User: The target is a TraR/DksA family transcriptional regulator from a Verrucomicrobiota bacterium.

Its sequence: MKPAPNAIPSKWAWHHRTLLRLRKDLLKARDEHEHAARVPHERGGADLLDVAEDEVELRTLRAEMAQEDTELGEIEAALKRLQKGTYGICEVTGEPIAEARLRALPWTRLSKNAAVRLERANGRRPA

The starting nanobody: QVQLQESGGGLVQPGGSLRLSCAASGTNVKYSTLGWYRQAPGKERELVASIIRRSYIEYAESVEGRFTISRDNVKNTLYLQMNSLKPEDTAMYYCRDLIEESWGQGTQVTVSS

Where is the site?

Advisor: It is mostly helical, taking in target residues from W14 to L26, E64 to E71 and R101 to E119, with a loop at L105, P106 and W107. Numbering is sequential along each chain, not by an antibody scheme. All structures and outcomes here are computed, and none of these binders has been made or assayed.

User: What does I52→L do in the binder's CDR2?

Advisor: I52 rests against target W14, L22 and W107. The predicted effect is neutral, so the parent sequence, the best design so far, is unchanged. Leucine touches target P106 instead, perhaps trading one nonpolar contact for another.

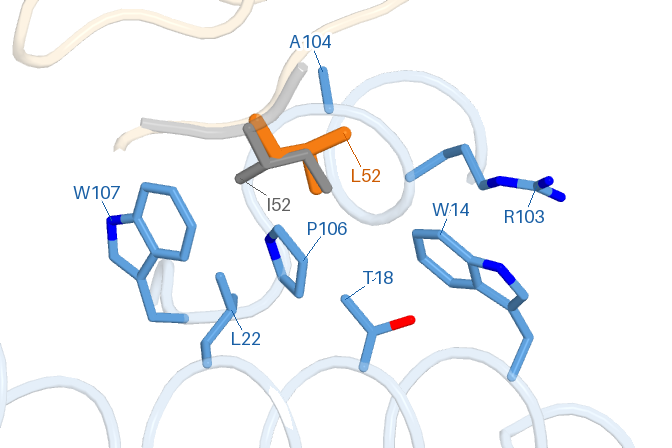
I52→L near target W14, L22, P106 and W107, with the old side chain gray, the new orange and the target blue. Dashes in these pictures mark polar contacts in a single prediction; a bond that most other predictions lack is treated as absent in the text.

User: And I99→R in CDR3?

Advisor: I99 lies against target L105. This variant is far inferior by the score. It has no reliable placement, possibly because a charged group suits that hydrophobic contact poorly.

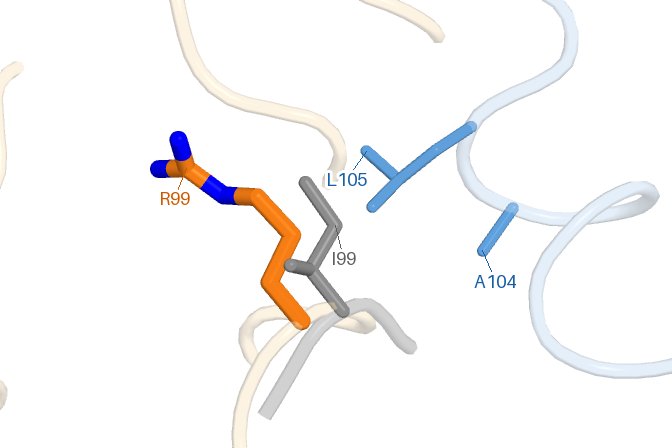
I99→R beside target A104 and L105.

User: What about I99→P?

Advisor: This replaces the same contact with target L105, and the predicted effect is strongly negative. The binding mode is uncertain. Proline restricts the backbone and has less reach, so both results suggest a need for isoleucine's nonpolar bulk.

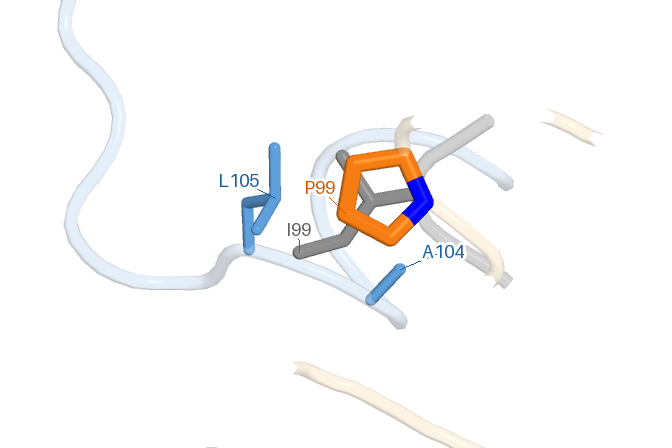
I99→P beside target A104 and L105.

User: How does S55→Q fare in CDR2?

Advisor: S55 hydrogen-bonds to target D25. The variant is about level by the score and is not kept. Glutamine only grazes D25, but binder Y56 gains a hydrogen bond to target T18, which may compensate.

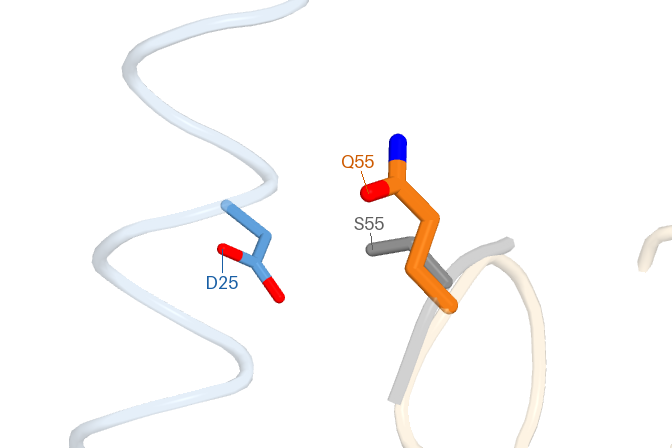
S55→Q with target D25.

User: And its neighbor, Y56→H?

Advisor: Y56 sits against target W14, T18 and R21. Histidine is superior by the score and enters the parent sequence. It contacts target T18 and L22, so the smaller ring may fit this helix face more comfortably.

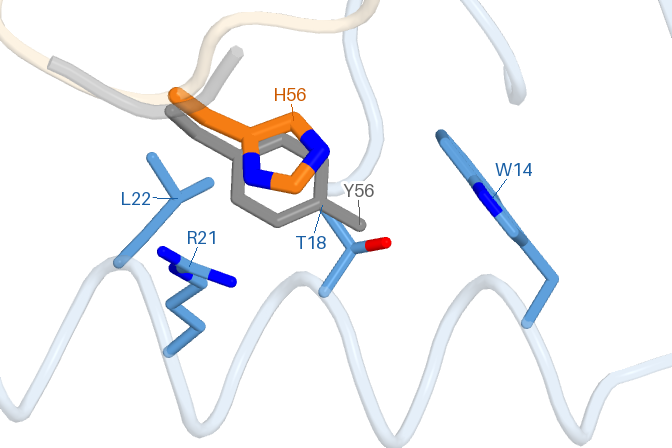
Y56→H among target W14, T18, R21 and L22.

User: What happens with T33→S in CDR1?

Advisor: T33 touches target A104 and hydrogen-bonds to its backbone. The predicted effect is positive, and the mutation is carried forward. Serine keeps both interactions, and losing the methyl group may let its neighbors settle differently. Binder I52 exchanges target W107 for A104 and P106, while binder R53 gains target L105 and loses a salt bridge to E74.

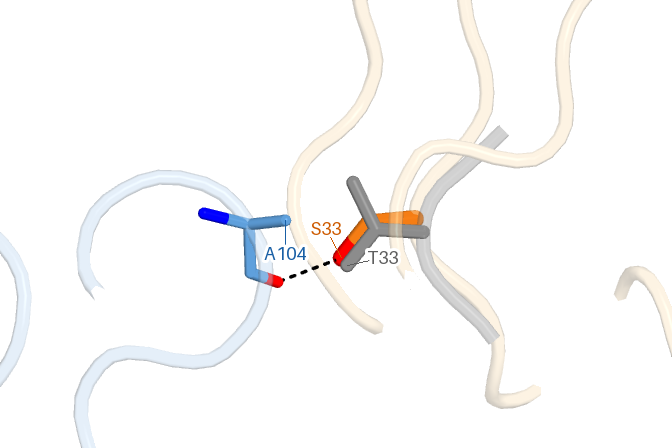
T33→S with target A104.

User: What about R54→K in CDR2?

Advisor: R54 leans on target L26 and forms a salt bridge with E71. Lysine is far inferior by the score, with no dependable pose. Since the charge is retained, arginine's reach or its broad hydrogen-bonding group probably matters.

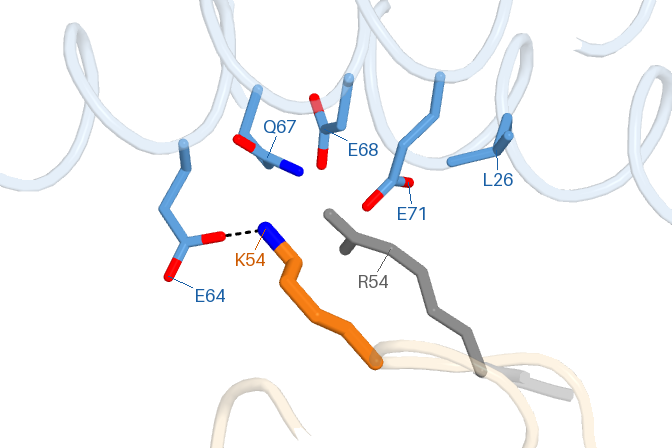
R54→K near target L26, E64 and E71.

User: And E58→N?

Advisor: This CDR2 glutamate touches and hydrogen-bonds to target W14, and pairs with the charge of R103. The predicted effect is sharply negative. No convincing complex emerges, plausibly because the shorter, neutral asparagine cannot keep the salt bridge.

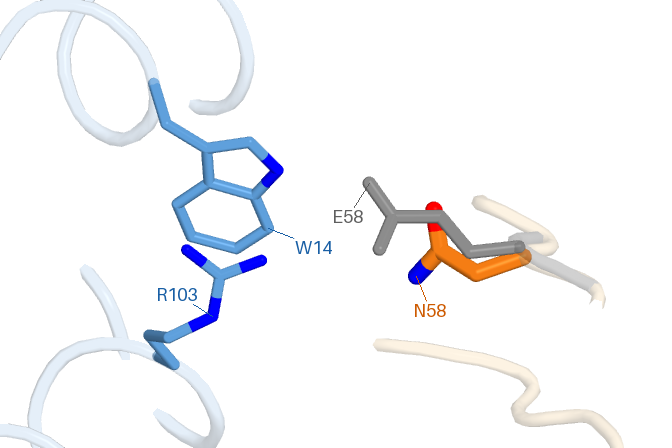
E58→N laid onto the earlier design's pose, with target W14 and R103.

User: What does S55→G do?

Advisor: In this parent sequence, S55 both rests on target D25 and hydrogen-bonds to it. By the score, glycine is much inferior, and its placement is unresolved. Removing the side chain eliminates the hydroxyl and may loosen CDR2.

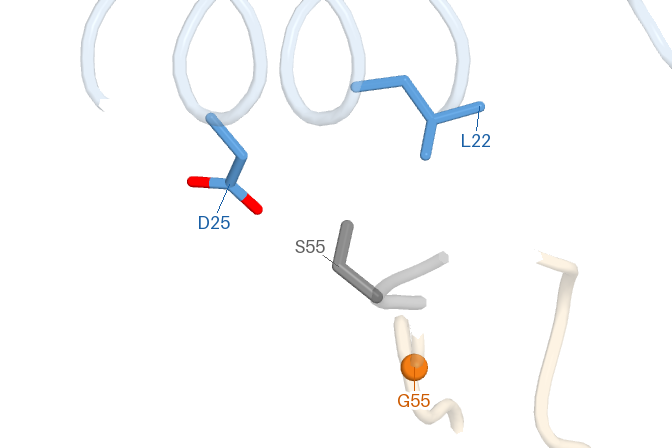
S55→G near target L22 and D25.

User: How about L98→Y in CDR3?

Advisor: L98 only brushes target A104. The mutation has a large negative predicted effect and yields no trustworthy pose. That faint contact does not explain the loss, though a bulky ring might disturb the loop.

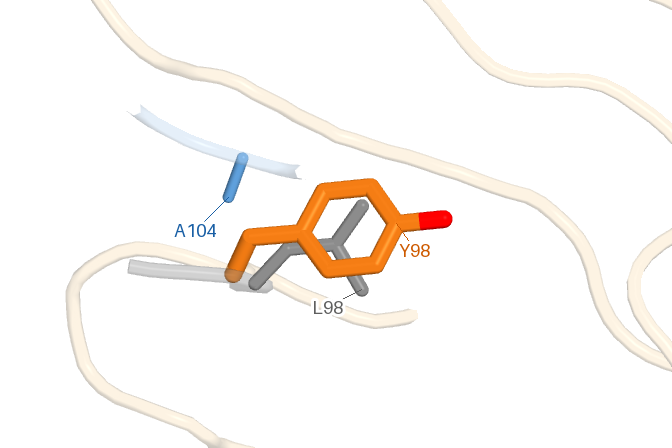
L98→Y beside target A104.

User: And S33→G?

Advisor: S33 sits on target A104, hydrogen-bonded to its backbone. The variant is far inferior by the score and cannot be placed reliably. Serine and threonine both offer a hydroxyl, which glycine lacks and this spot seems to need.

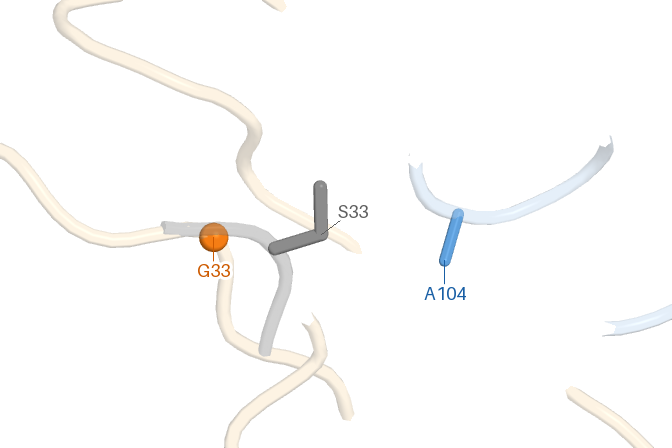
S33→G with target A104.

User: What comes of S55→D?

Advisor: The serine's partner is again target D25. The predicted effect is strongly negative. Aspartate holds no stable target contact, probably because the two carboxylates repel. Binder R53 also leaves target L105 for a salt bridge with E71, and binder I99 loses target A104.

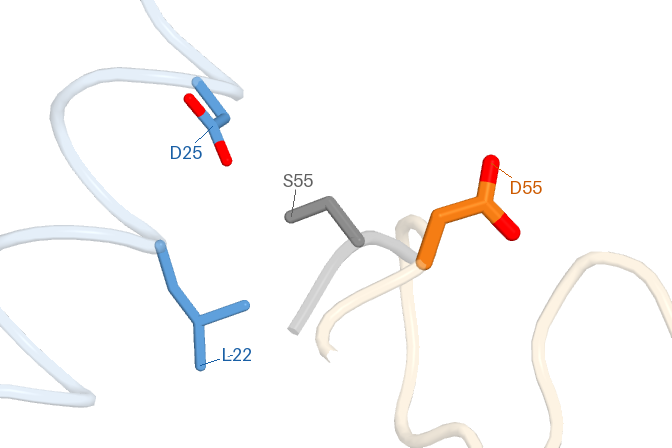
S55→D near target L22 and D25.

User: And S55→L?

Advisor: This swaps the hydroxyl facing target D25 for a hydrocarbon branch. It is much inferior by the score, with an uncertain pose. As glutamine is tolerated in the starting design, the position appears to prefer an uncharged polar side chain.

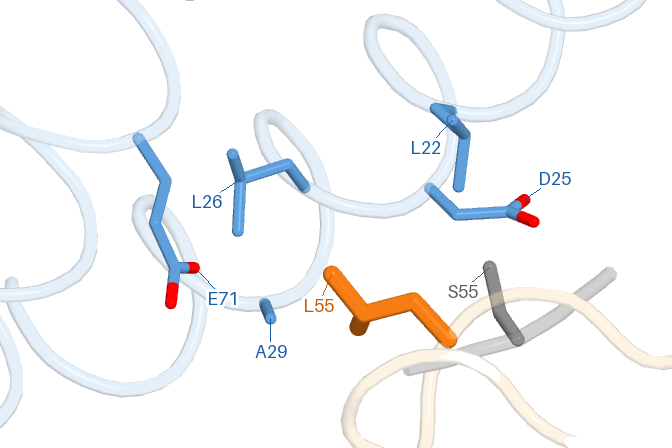
S55→L among target L22, D25, L26, A29 and E71.

User: What about E100→R in CDR3?

Advisor: E100 hydrogen-bonds through its backbone to target K112. The predicted effect is heavily negative, and no clear binding mode results. Arginine could make the same backbone bond, so the trouble may be its positive charge near that lysine.

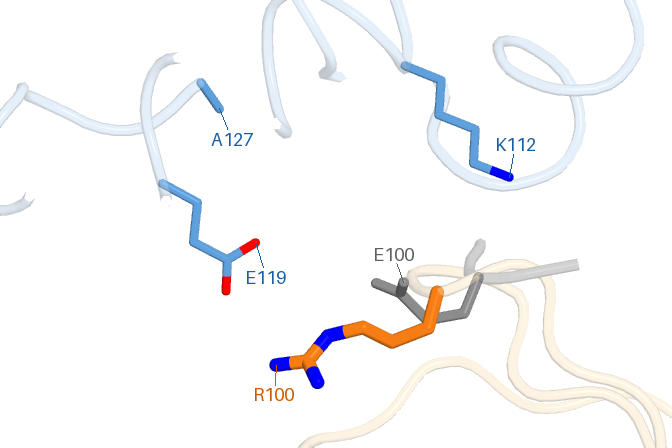
E100→R with target K112, E119 and A127.

User: How does R53→L fare in CDR2?

Advisor: R53 lies against target L22, L105 and W107. This variant is superior by the score and becomes the parent sequence. Leucine keeps those contacts, likely suiting the hydrophobic patch because it brings no charge into it. Meanwhile, binder I52 loses target P106, and binder E100 comes near the similarly charged target E119.

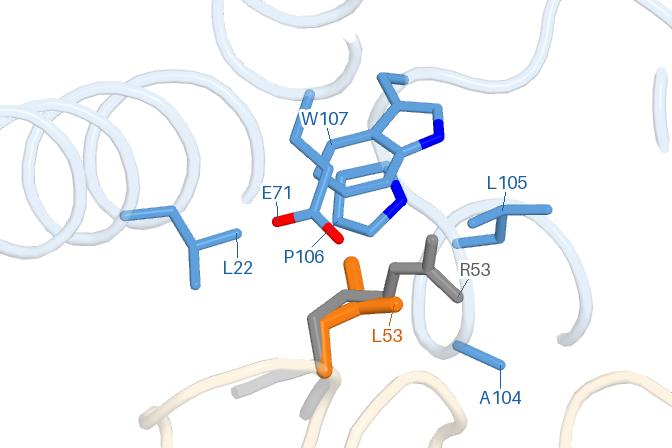
R53→L among target L22, E71, L105 and W107.

User: What does I52→L do in this parent sequence?

Advisor: I52 now rests on target A104. Here the predicted effect is strongly negative. Leucine meets target W107 and the nanobody shifts. Binder S33 loses its hold on target A104, binder L53 trades target L105 for E71, and binder H56 picks up packing against target R21 and L22. The once neutral swap seems to conflict with how its neighbors now sit.

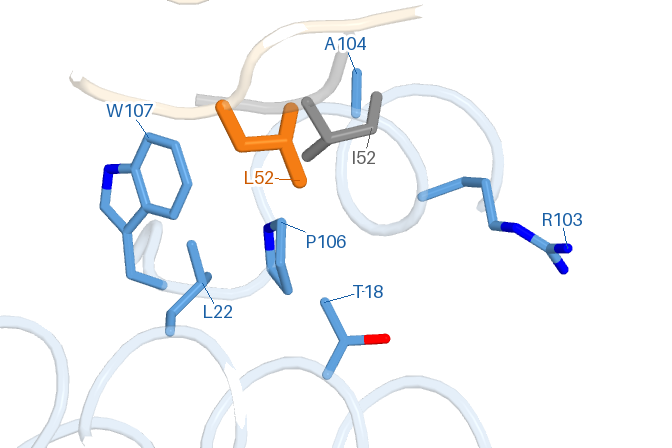
I52→L near target L22, A104, P106 and W107.

User: And L98→Y in this background?

Advisor: L98 still makes only glancing contact with target A104. Tyrosine is again far inferior by the score, without a credible pose, and the contacts leave the reason open.

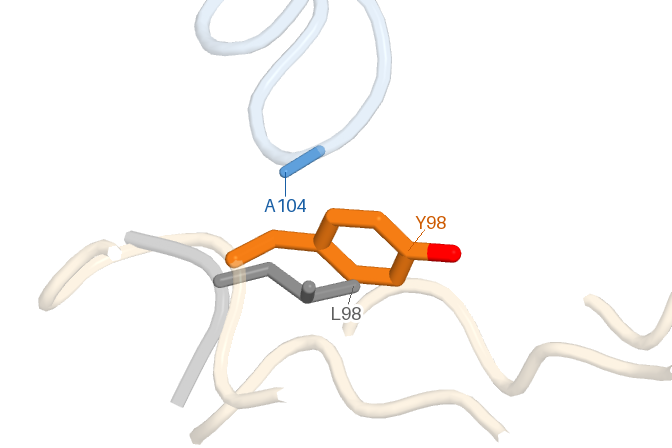
L98→Y with target A104.

User: What about S33→N?

Advisor: S33 retains its packing and hydrogen bond at the backbone of target A104. The predicted effect is large and negative. Asparagine merely skims target L105 and W107 as the pose moves. Binder Y31 loses target Q67, binder I52 leaves target A104 for L22 and W107, and binder L53 leaves target L105 for E71. The amide is probably too big for the hydroxyl's place.

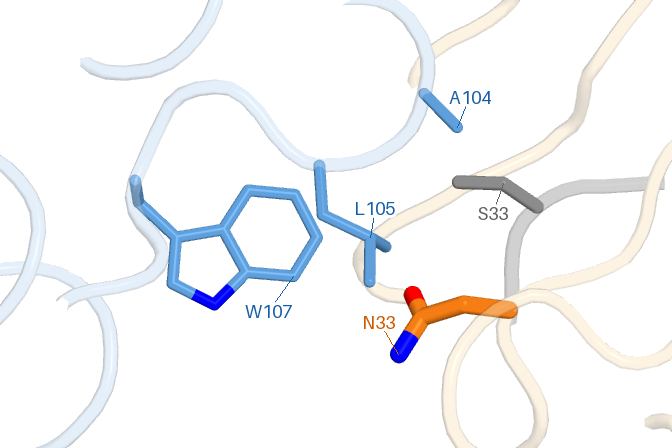
S33→N near target A104, L105 and W107.

User: Which design is best overall?

Advisor: The one carrying T33→S + R53→L + Y56→H. It is far superior to the start by the score, and its interface is predicted with confidence.

Its sequence: QVQLQESGGGLVQPGGSLRLSCAASGTNVKYSSLGWYRQAPGKERELVASIILRSHIEYAESVEGRFTISRDNVKNTLYLQMNSLKPEDTAMYYCRDLIEESWGQGTQVTVSS

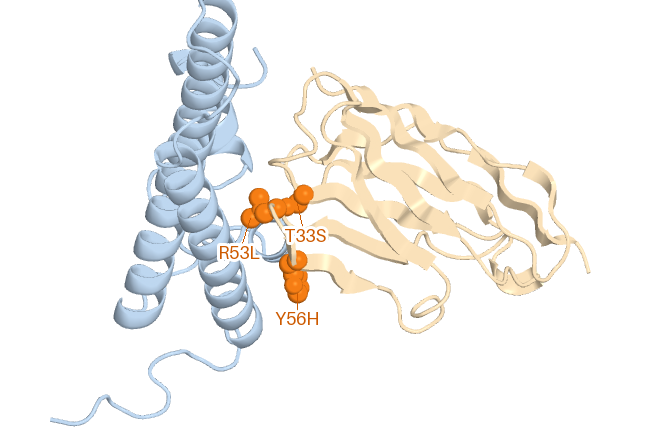
The final complex, with the target pale blue, the binder pale orange and the side chains that differ from the start as orange spheres.

User: What does this target want from a binder?

Advisor: The predictions favor a nonpolar center, with binder L53 on target L22, L105 and W107, binder I52 on target A104, and binder I99 on target A104 and L105. Beside it, they favor a small hydroxyl side chain at binder position 33 to bond with the backbone of target A104.

Around that center, they favor matched polar partners. Binder R54 pairs with target E71, binder E58 with target R103 and W14, and a neutral polar residue at binder position 55 faces target D25. The compact ring of binder H56 touches target T18 and, in the final design, hydrogen-bonds to R21.

In the binder, the predictions disfavor glycine or asparagine at 33, lysine at 54, glycine, aspartate or leucine at 55, asparagine at 58, tyrosine at 98, proline at 99 and arginine at 99 or 100. They also disfavor leucine at 52 once the other mutations are in place, so even a conservative swap needs judging in its current surroundings.